The target is the galactose-6-phosphate isomerase subunit LacA from Streptococcus agalactiae serotype Ia.

Target sequence: MTIIIGADAHGVELKEVIRQHLTSLGKEIIDLTDTSKDFVDNTLAIVAKVNQKEDNLGIMVDAYGVGPFMVATKVKGMIAAEVSDERSAYMTRAHNNARMITLGSEIVGPGVAKHIVEGFVDGTYDAGRHQIRVDMLNKMC

Starting nanobody, numbered sequentially along the chain: EVQLVESGGGLVQPGGSLRLSCAASGFAVRLAFMAWYRQAPGKGRELVAGIGRSGFTIYADSVKGRFTISRDNAKNTLYLQMNSLRPEDTAVYYCAAFVLDLSEGDTMYLYWGQGTLVTVSS

The predicted pose of the binder on its target:
């Protein structure tokens, strides 16, 4: 499992906190941060790398998390969530098979962000009864 | 109809070069995030290089400094220049594009070419 991360200029500091934290937990990280590219290209670069392997996960940080979330959800087959707390990050991974989350550096602080990303990357998709809903989401777009 | 057609694959000796082409139709390459992936026998698919609408590029660590992704907007074609080829570069190379389909409620689809084989061996 590889975790693909990225940020724009507003999210770079928080992204670095996340990168260092996940590295300290022994996670494999690929950082695609480039503050010169727009939020659409930033998001799609992460999606492209996530699509390389079934168990790859993506994390994008900008000011509010909203733009990257919108872009990611337009890609057919990509389930993404904008999250501000650990429980949502865990639940969307575990129940919705979300493979990408977005965070806002103007929304969450460093301590909360560490818990959010732990909840997301430590989550395992619980297929069982949730698979029907995930299949419906993947068919919508 | 979106189509991606790769060409330029073949047999090459280690240290050699190849240039892959991906002719696109049904969309403008300048408006899409495009990429090259490869799949070696018995292995998973790997993102080799990507190019964004702004010209931003990404590369797999294994190919940085040896491979260059580019596009020709007038010819509507994506390229992968592969230099200093190694046996481990042997794979089927696929062109891919993230294309927005306005007739499908603004859904972005990932389209794939059929692939072109690159074999690096003495």
């Amino acid at each position: 499992m590889t975790i693909i991360i990225g940020a724009d200029a507003h999210g770079v500091e928080l992204k670095e906190v996340i990168r260092q934290h996940l590295t300290s937990l022994g996670k494999e990280i690929i950082d695609l941060t480039d503050t010169s590219k727009d939020f659409v290209d930033n998001t799609l670069a992460i999606v492209a790398k996530v699509n390389q392997k079934e168990d790859n996960l993506g994390i994008m940080v900008d000011a509010y998390g909203v733009g990257p979330f919108m872009v990611a959800t337009k890609v057919k087959g990509m389930i993404a969530a904008e999250v501000s707390d650990e429980r949502s990050a865990y639940m969307t991974r575990a129940h919705n098979n979300a493979r990408m989350i977005t965070l806002g550096s103007e929304i969450v602080g460093p301590g909360v962000a560490k818990h959010i990303v732990e909840g997301f990357v430590d989550g395992t998709y619980d297929a069982g009864r949730h698979q029907i809903r995930v299949d419906m989401l993947n068919k919508m777009c | 109809e979106v189509q991606l057609v790769e060409s330029g694959g073949g047999l090459v000796q280690p240290g050699g070069s190849l240039r892959l082409s991906c002719a696109a139709s049904g969309f403008a390459v300048r408006l899409a995030f495009m990429a090259w992936y490869r799949q070696a026998p018995g292995k998973g698919r790997e993102l080799v290089a990507g190019i964004g609408r702004s010209g931003f590029t990404i590369y797999a660590d294994s190919v940085k400094g040896r491979f260059t992704i580019s596009r020709d907007n007038a010819k509507n074609t994506l390229y992968l220049q592969m230099n200093s080829l190694r046996p481990e570069d042997t794979a089927v190379y696929y062109c891919a594009a993230f294309v927005l389909d306005l007739s499908e409620g603004d859904t972005m689809y990932l389209y794939w070419g059929q692939g072109t084989l690159v074999t690096v061996s003495s």

All structures and binding outcomes here are computed, and none is measured experimentally.

The nanobody replacements Ser54Lys and Met108Ile together outperform the starting design in silico. In CDR2, Lys54 keeps the backbone hydrogen bond to LacA Asp41 but gives up the serine's side-chain bond. In CDR3, Ile108 preserves backbone pairing with LacA Lys74 and Lys76, while its packing shifts from Leu44 and Val75 to Lys74 and Val75. Neither replacement can be credited alone. This variant becomes the template, the running best on which further replacements are made.

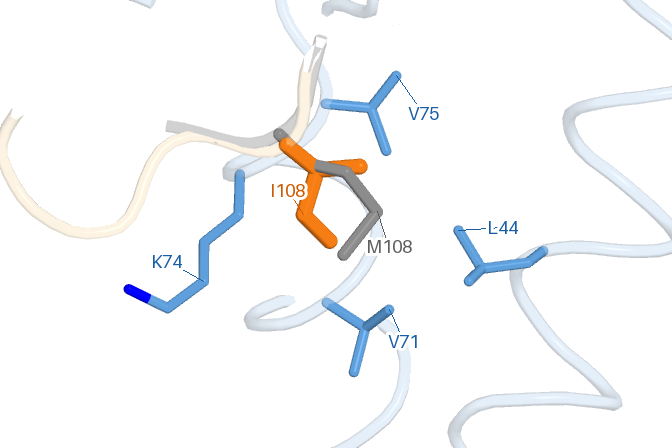
Met108Ile is shown with the old side chain in gray, the new one in orange, and LacA Leu44, Val71, Lys74 and Val75 in blue. Each close-up shows one of several predicted models, with close polar atoms joined by dashes; only those that persist from model to model count as bonds in the text.

With Ile108Val alone, predicted binding is much weaker. The template's isoleucine rests against LacA Lys74 and Val75, whereas the variant cannot be placed reliably on the target. Valine is only one carbon smaller, which suggests that this site is sensitive to the reach of a nonpolar side chain.

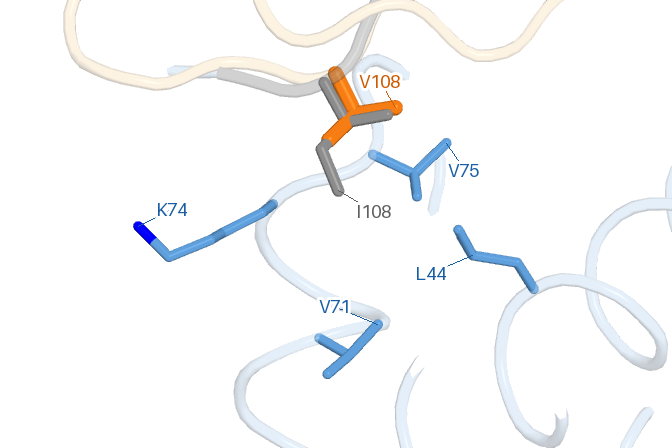
Ile108Val is shown beside LacA Leu44, Val71, Lys74 and Val75.

The variant carrying Val29Ile and Lys54Ser underperforms the template in silico. Position 29, in CDR1, makes no lasting target contact with either residue. Ser54 regains its side-chain hydrogen bond to LacA Asp41, without net benefit. Lysine may better complement the negative charge of LacA Asp38 and Asp41, although an indirect effect of Ile29 cannot be excluded.

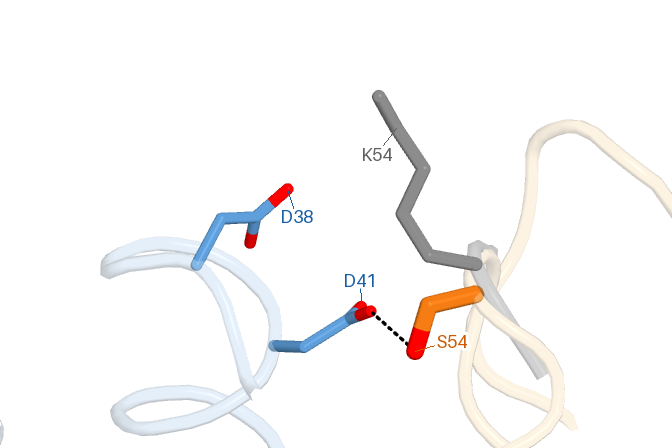
Lys54Ser is shown near LacA Asp38 and Asp41.

Combining Phe56Gly, Thr57Ile and Phe98Tyr gives stronger predicted binding. Gly56 removes a CDR2 ring that lay against LacA Lys37 and Ala45, and Ile57 only grazes Lys37. In CDR3, Tyr98 still covers LacA Ala48 and Val75, loses contact with Val47 and gains a hydrogen bond to Asn51. Tyrosine plausibly suits a nonpolar patch with a polar edge, but its contribution is not isolated. All three replacements enter the template.

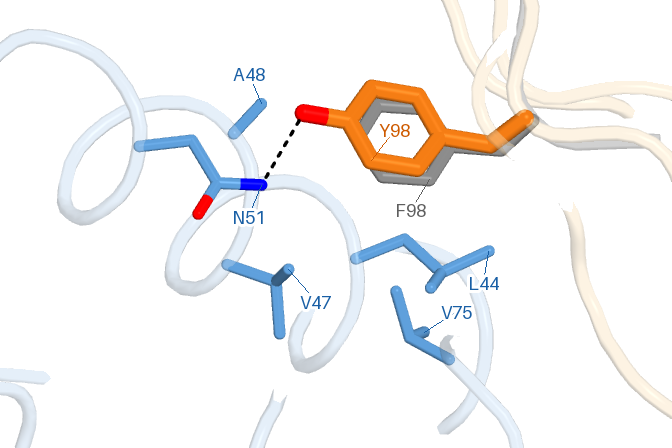
Phe98Tyr is shown among LacA Leu44, Val47, Ala48, Asn51 and Val75.

Lys54Ser, Tyr98Phe and Leu110Asp together underperform by a wide margin in silico. No dependable binding mode emerges, so the new contacts cannot be interpreted. The variant lacks the hydroxyl that bonds to LacA Asn51, and it puts a carboxylate where nanobody Leu110 lightly met that same residue. Either change, or the loss of the lysine's charge, could contribute.

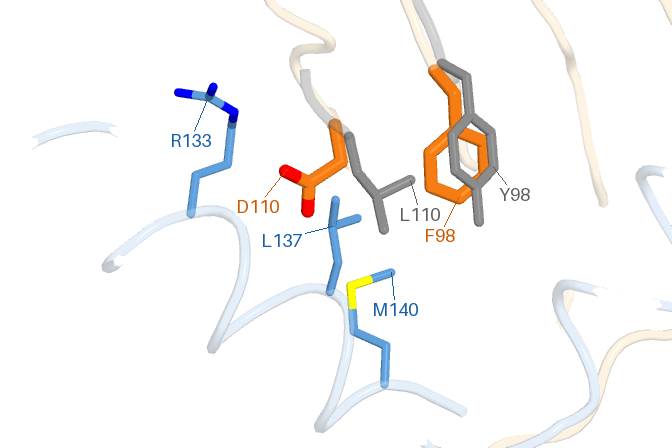
Tyr98Phe and Leu110Asp are shown near LacA Arg133, Leu137 and Met140, with the template superposed on the variant's pose.

For Thr107Glu with Ile108Asp, predicted binding is far weaker. In the template, Thr107 lies against LacA Lys76 and Cys141, and Ile108 against Lys74 and Val75; the variant's placement is uncertain. Acidic residues might seem suited to a loop bearing lysines, but the result suggests that nonpolar packing matters more here than charge pairing.

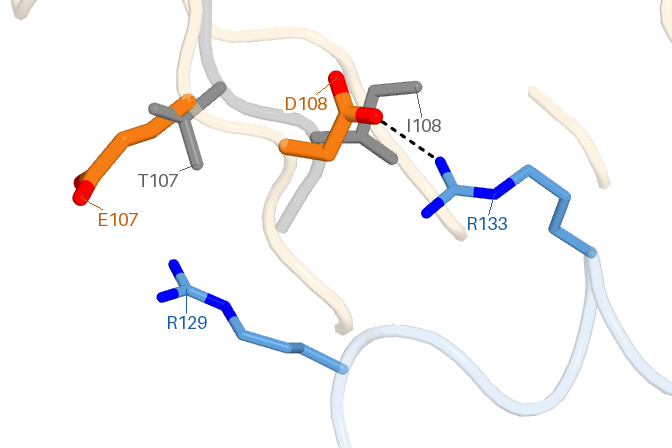
Ile108Asp and Thr107Glu are shown near LacA Arg129 and Arg133, with the template superposed on the variant's pose.

The Phe33Val and Asp106Gln variant also underperforms heavily in silico. The CDR1 ring of Phe33 spans Leu44, Ala45 and Ala48 on a LacA helix, whereas Asp106 only brushes LacA Lys74. Loss of that broad aromatic cover is the likelier cause, though the paired change and the lack of a trustworthy model of the complex leave this unproven.

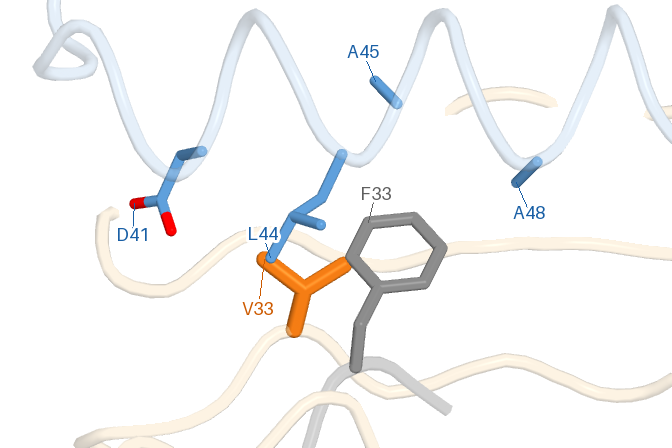
Phe33Val is shown facing LacA Asp41, Leu44, Ala45 and Ala48.

Tyr98Trp with Thr107Leu leaves predicted binding about the same. Trp98 contacts LacA Val47 and Ala48 but loses Val75 and the bond to Asn51, which now bonds to nanobody Tyr37. Leu107 stays against LacA Cys141 and exchanges Lys76 for Lys74. Gains and losses may balance for these larger, uncharged residues, and the template is retained.

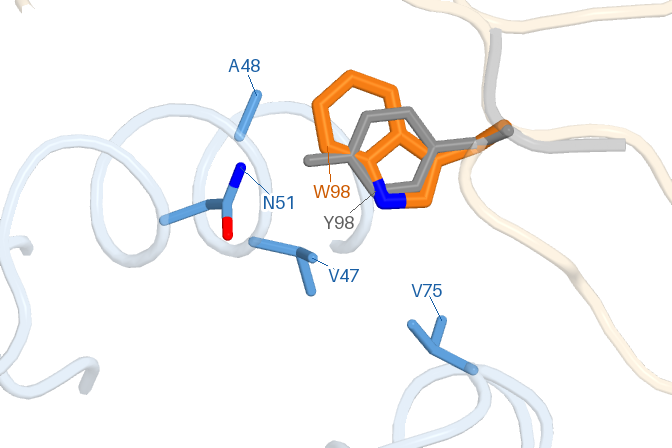
Tyr98Trp is shown with LacA Val47, Ala48, Asn51 and Val75.

On its own, Ile108Trp underperforms the template in silico. Tryptophan keeps the backbone pairing and packing of isoleucine and also reaches LacA Val40 and Leu44, while nanobody Gly105 and Asp106 engage LacA Lys74. These added contacts do not explain the decline. The bulky ring may carry a cost in fit or loop conformation.

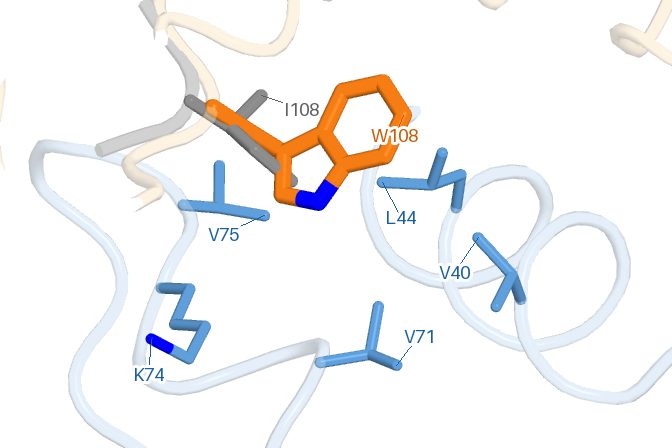
Ile108Trp is shown among LacA Val40, Leu44, Val71, Lys74 and Val75.

When Lys54Ser, Tyr98Phe and Thr107Glu are combined, predicted binding is much weaker. Ser54 recovers its side-chain bond to LacA Asp41, and Phe98 trades the bond to LacA Asn51 for contact with Val47. Glu107 remains against LacA Cys141 but no longer contacts Lys76, despite their opposite charges. The lost Asn51 and Lys76 interactions may both matter, as may the missing charge at nanobody position 54.

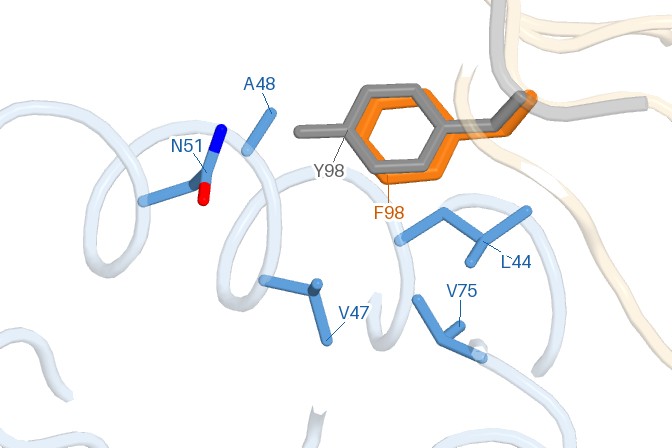
Tyr98Phe is shown among LacA Leu44, Val47, Ala48, Asn51 and Val75.

The single replacement Arg53Pro outperforms the template in silico. It removes a salt bridge to LacA Asp38, and proline only skims LacA Val40 and Asp41. However, nanobody Lys54 now settles against LacA Asp38 and Asp41, and the backbone of nanobody Gly55 bonds to Asp41. Proline restricts backbone rotation and may favor a CDR2 shape that fits this acidic patch more closely. Pro53 is carried into the template.

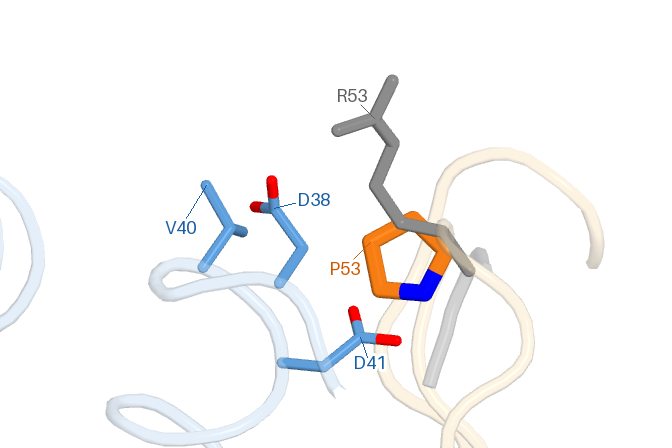
Arg53Pro is shown beside LacA Asp38, Val40 and Asp41.

Reverting three positions through Pro53Arg, Gly56Phe and Tyr98Phe makes predicted binding far weaker. Arg53 forms salt bridges with LacA Asp38 and Asp41, and Phe56 lies across a surface including LacA Lys37, Asn42 and Ala45. Yet LacA Asp41 loses its bonds to the nanobody backbone at positions 55 and 56, and Phe98 cannot bond to LacA Asn51 as tyrosine did. Those hydrogen bonds may be worth more than the added side-chain contacts.

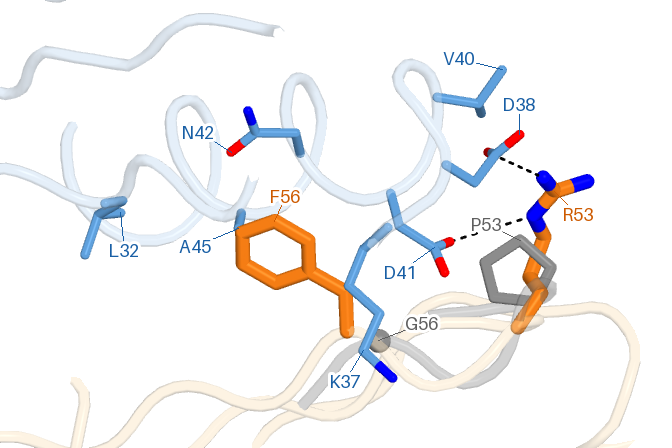
Gly56Phe and Pro53Arg are shown with LacA Leu32, Lys37, Asp38, Val40, Asp41, Asn42 and Ala45.

A variant with Ile57Asp and Tyr98Asn greatly underperforms in silico. The template's Ile57 bonds through its backbone to LacA Lys37, and Tyr98 covers LacA Ala48 and Val75; the variant has no well-defined bound arrangement. Asparagine can form hydrogen bonds but lacks the ring's surface, and Asp57 may be unwelcome in a loop facing acidic target residues.

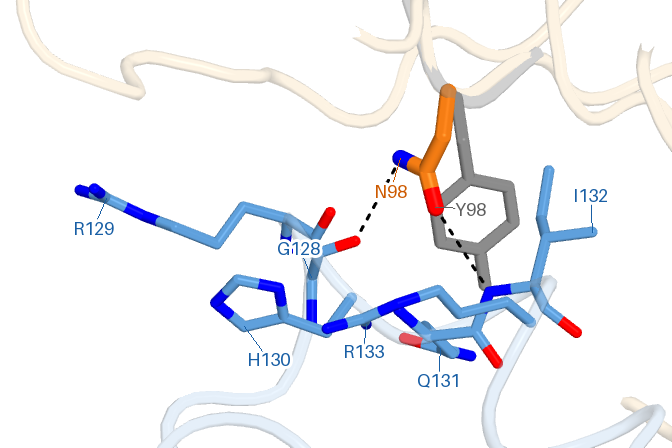
Tyr98Asn is shown near LacA Gly128 through Arg133, with the template superposed on the variant's pose.

Tyr98Asp with Asp106Gln likewise yields much weaker predicted binding. The complex is too uncertain to assign new contacts. Since Asp106 has only a glancing contact with LacA Lys74, the likelier liability is a short, charged residue replacing the ring over LacA Ala48 and Val75. Gln106 is not tested alone, however, and may share responsibility.

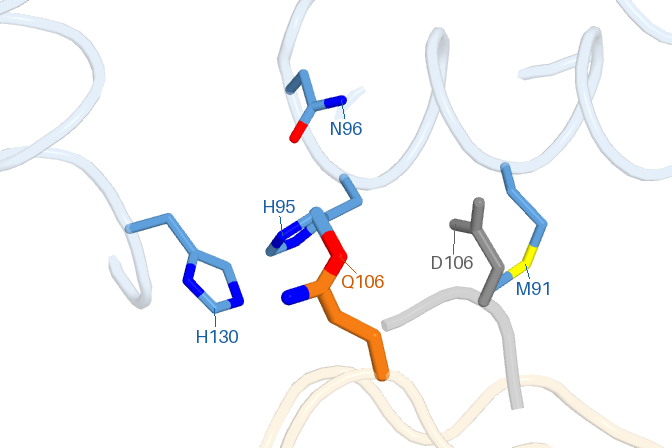
Asp106Gln is shown near LacA Met91, His95, Asn96 and His130, with the template superposed on the variant's pose.

Thr107Gln and Ile108Val together underperform the template sharply in silico. Gln107 leaves LacA Lys76 to contact Cys141 and bond to the backbone of Met140. Val108 keeps the same partners as isoleucine, so its contacts reveal no defect. Still, valine was damaging alone, and looser packing against LacA Lys74 and Val75 would fit both results.

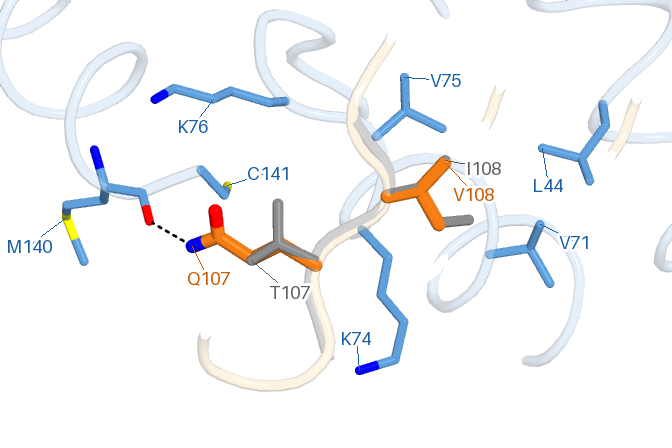
Ile108Val and Thr107Gln are shown with LacA Lys74, Val75, Lys76, Met140 and Cys141.

With Lys54Ser, Gly56Leu and Asp106Asn, predicted binding is weaker. Ser54 exchanges the lysine's packing against LacA Asp38 and Asp41 for a side-chain bond to Asp41. Leu56 adds contact with LacA Lys37, Asp41 and Asn42, but nanobody Ile57 loses its backbone bond to Lys37. Asn106 gains a backbone bond to LacA Lys74. A disturbed CDR2 fit may outweigh these gains, and the template stays unchanged.

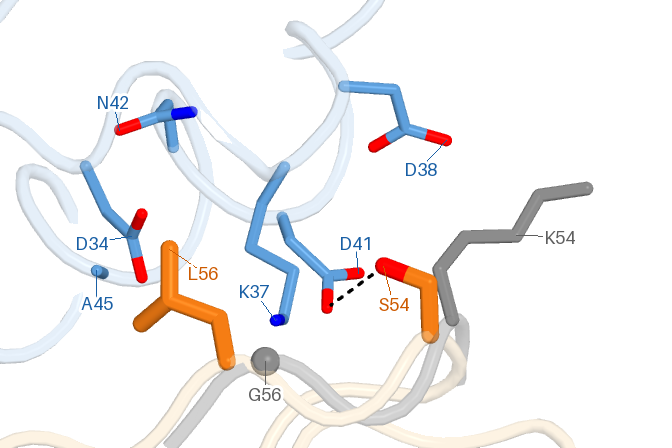
Gly56Leu and Lys54Ser are shown with LacA Asp34, Lys37, Asp38, Asp41, Asn42 and Ala45.

The best variant of the series carries Arg53Pro, Ser54Lys, Phe56Gly, Thr57Ile, Phe98Tyr and Met108Ile. It far outperforms the starting design in silico, and its interface is modelled with moderate confidence.

Final nanobody: EVQLVESGGGLVQPGGSLRLSCAASGFAVRLAFMAWYRQAPGKGRELVAGIGPKGGIIYADSVKGRFTISRDNAKNTLYLQMNSLRPEDTAVYYCAAYVLDLSEGDTIYLYWGQGTLVTVSS

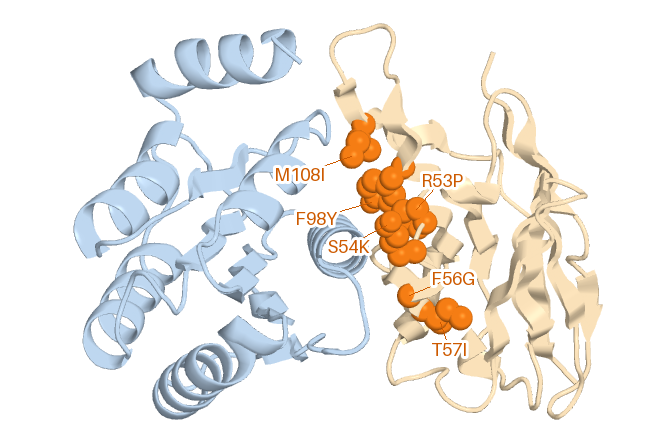
The whole final complex shows LacA in pale blue and the nanobody in pale orange, with side chains that differ from the start as orange spheres.

The predictions favor a binder that covers the LacA helix around Ala48 with aromatic rings: phenylalanine at nanobody position 33, and tyrosine at 98, where it also reaches LacA Asn51. Trp98 appears tolerated alongside Leu107. Nanobody Tyr37, Arg45, Leu47 and Ile58 also contact this helix but are not varied. At the acidic patch of LacA Asp38 and Asp41, the favored CDR2 has Pro53, Lys54, Gly55, Gly56 and Ile57, and makes its hydrogen bonds through the backbone. Along LacA Lys74 to Lys76, the predictions favor backbone pairing and a medium-sized nonpolar side chain, isoleucine, at nanobody position 108, flanked by Thr107 and Tyr109.

Valine and tryptophan at 108 are each disfavored alone. Combined replacements also argue, less directly, against shrinking Phe33, placing small polar residues at 98, returning serine to 54 or bulk to 56, and introducing acidic residues at 57, 107, 108 or 110. Additional contacts, even salt bridges, do not by themselves mean stronger predicted binding.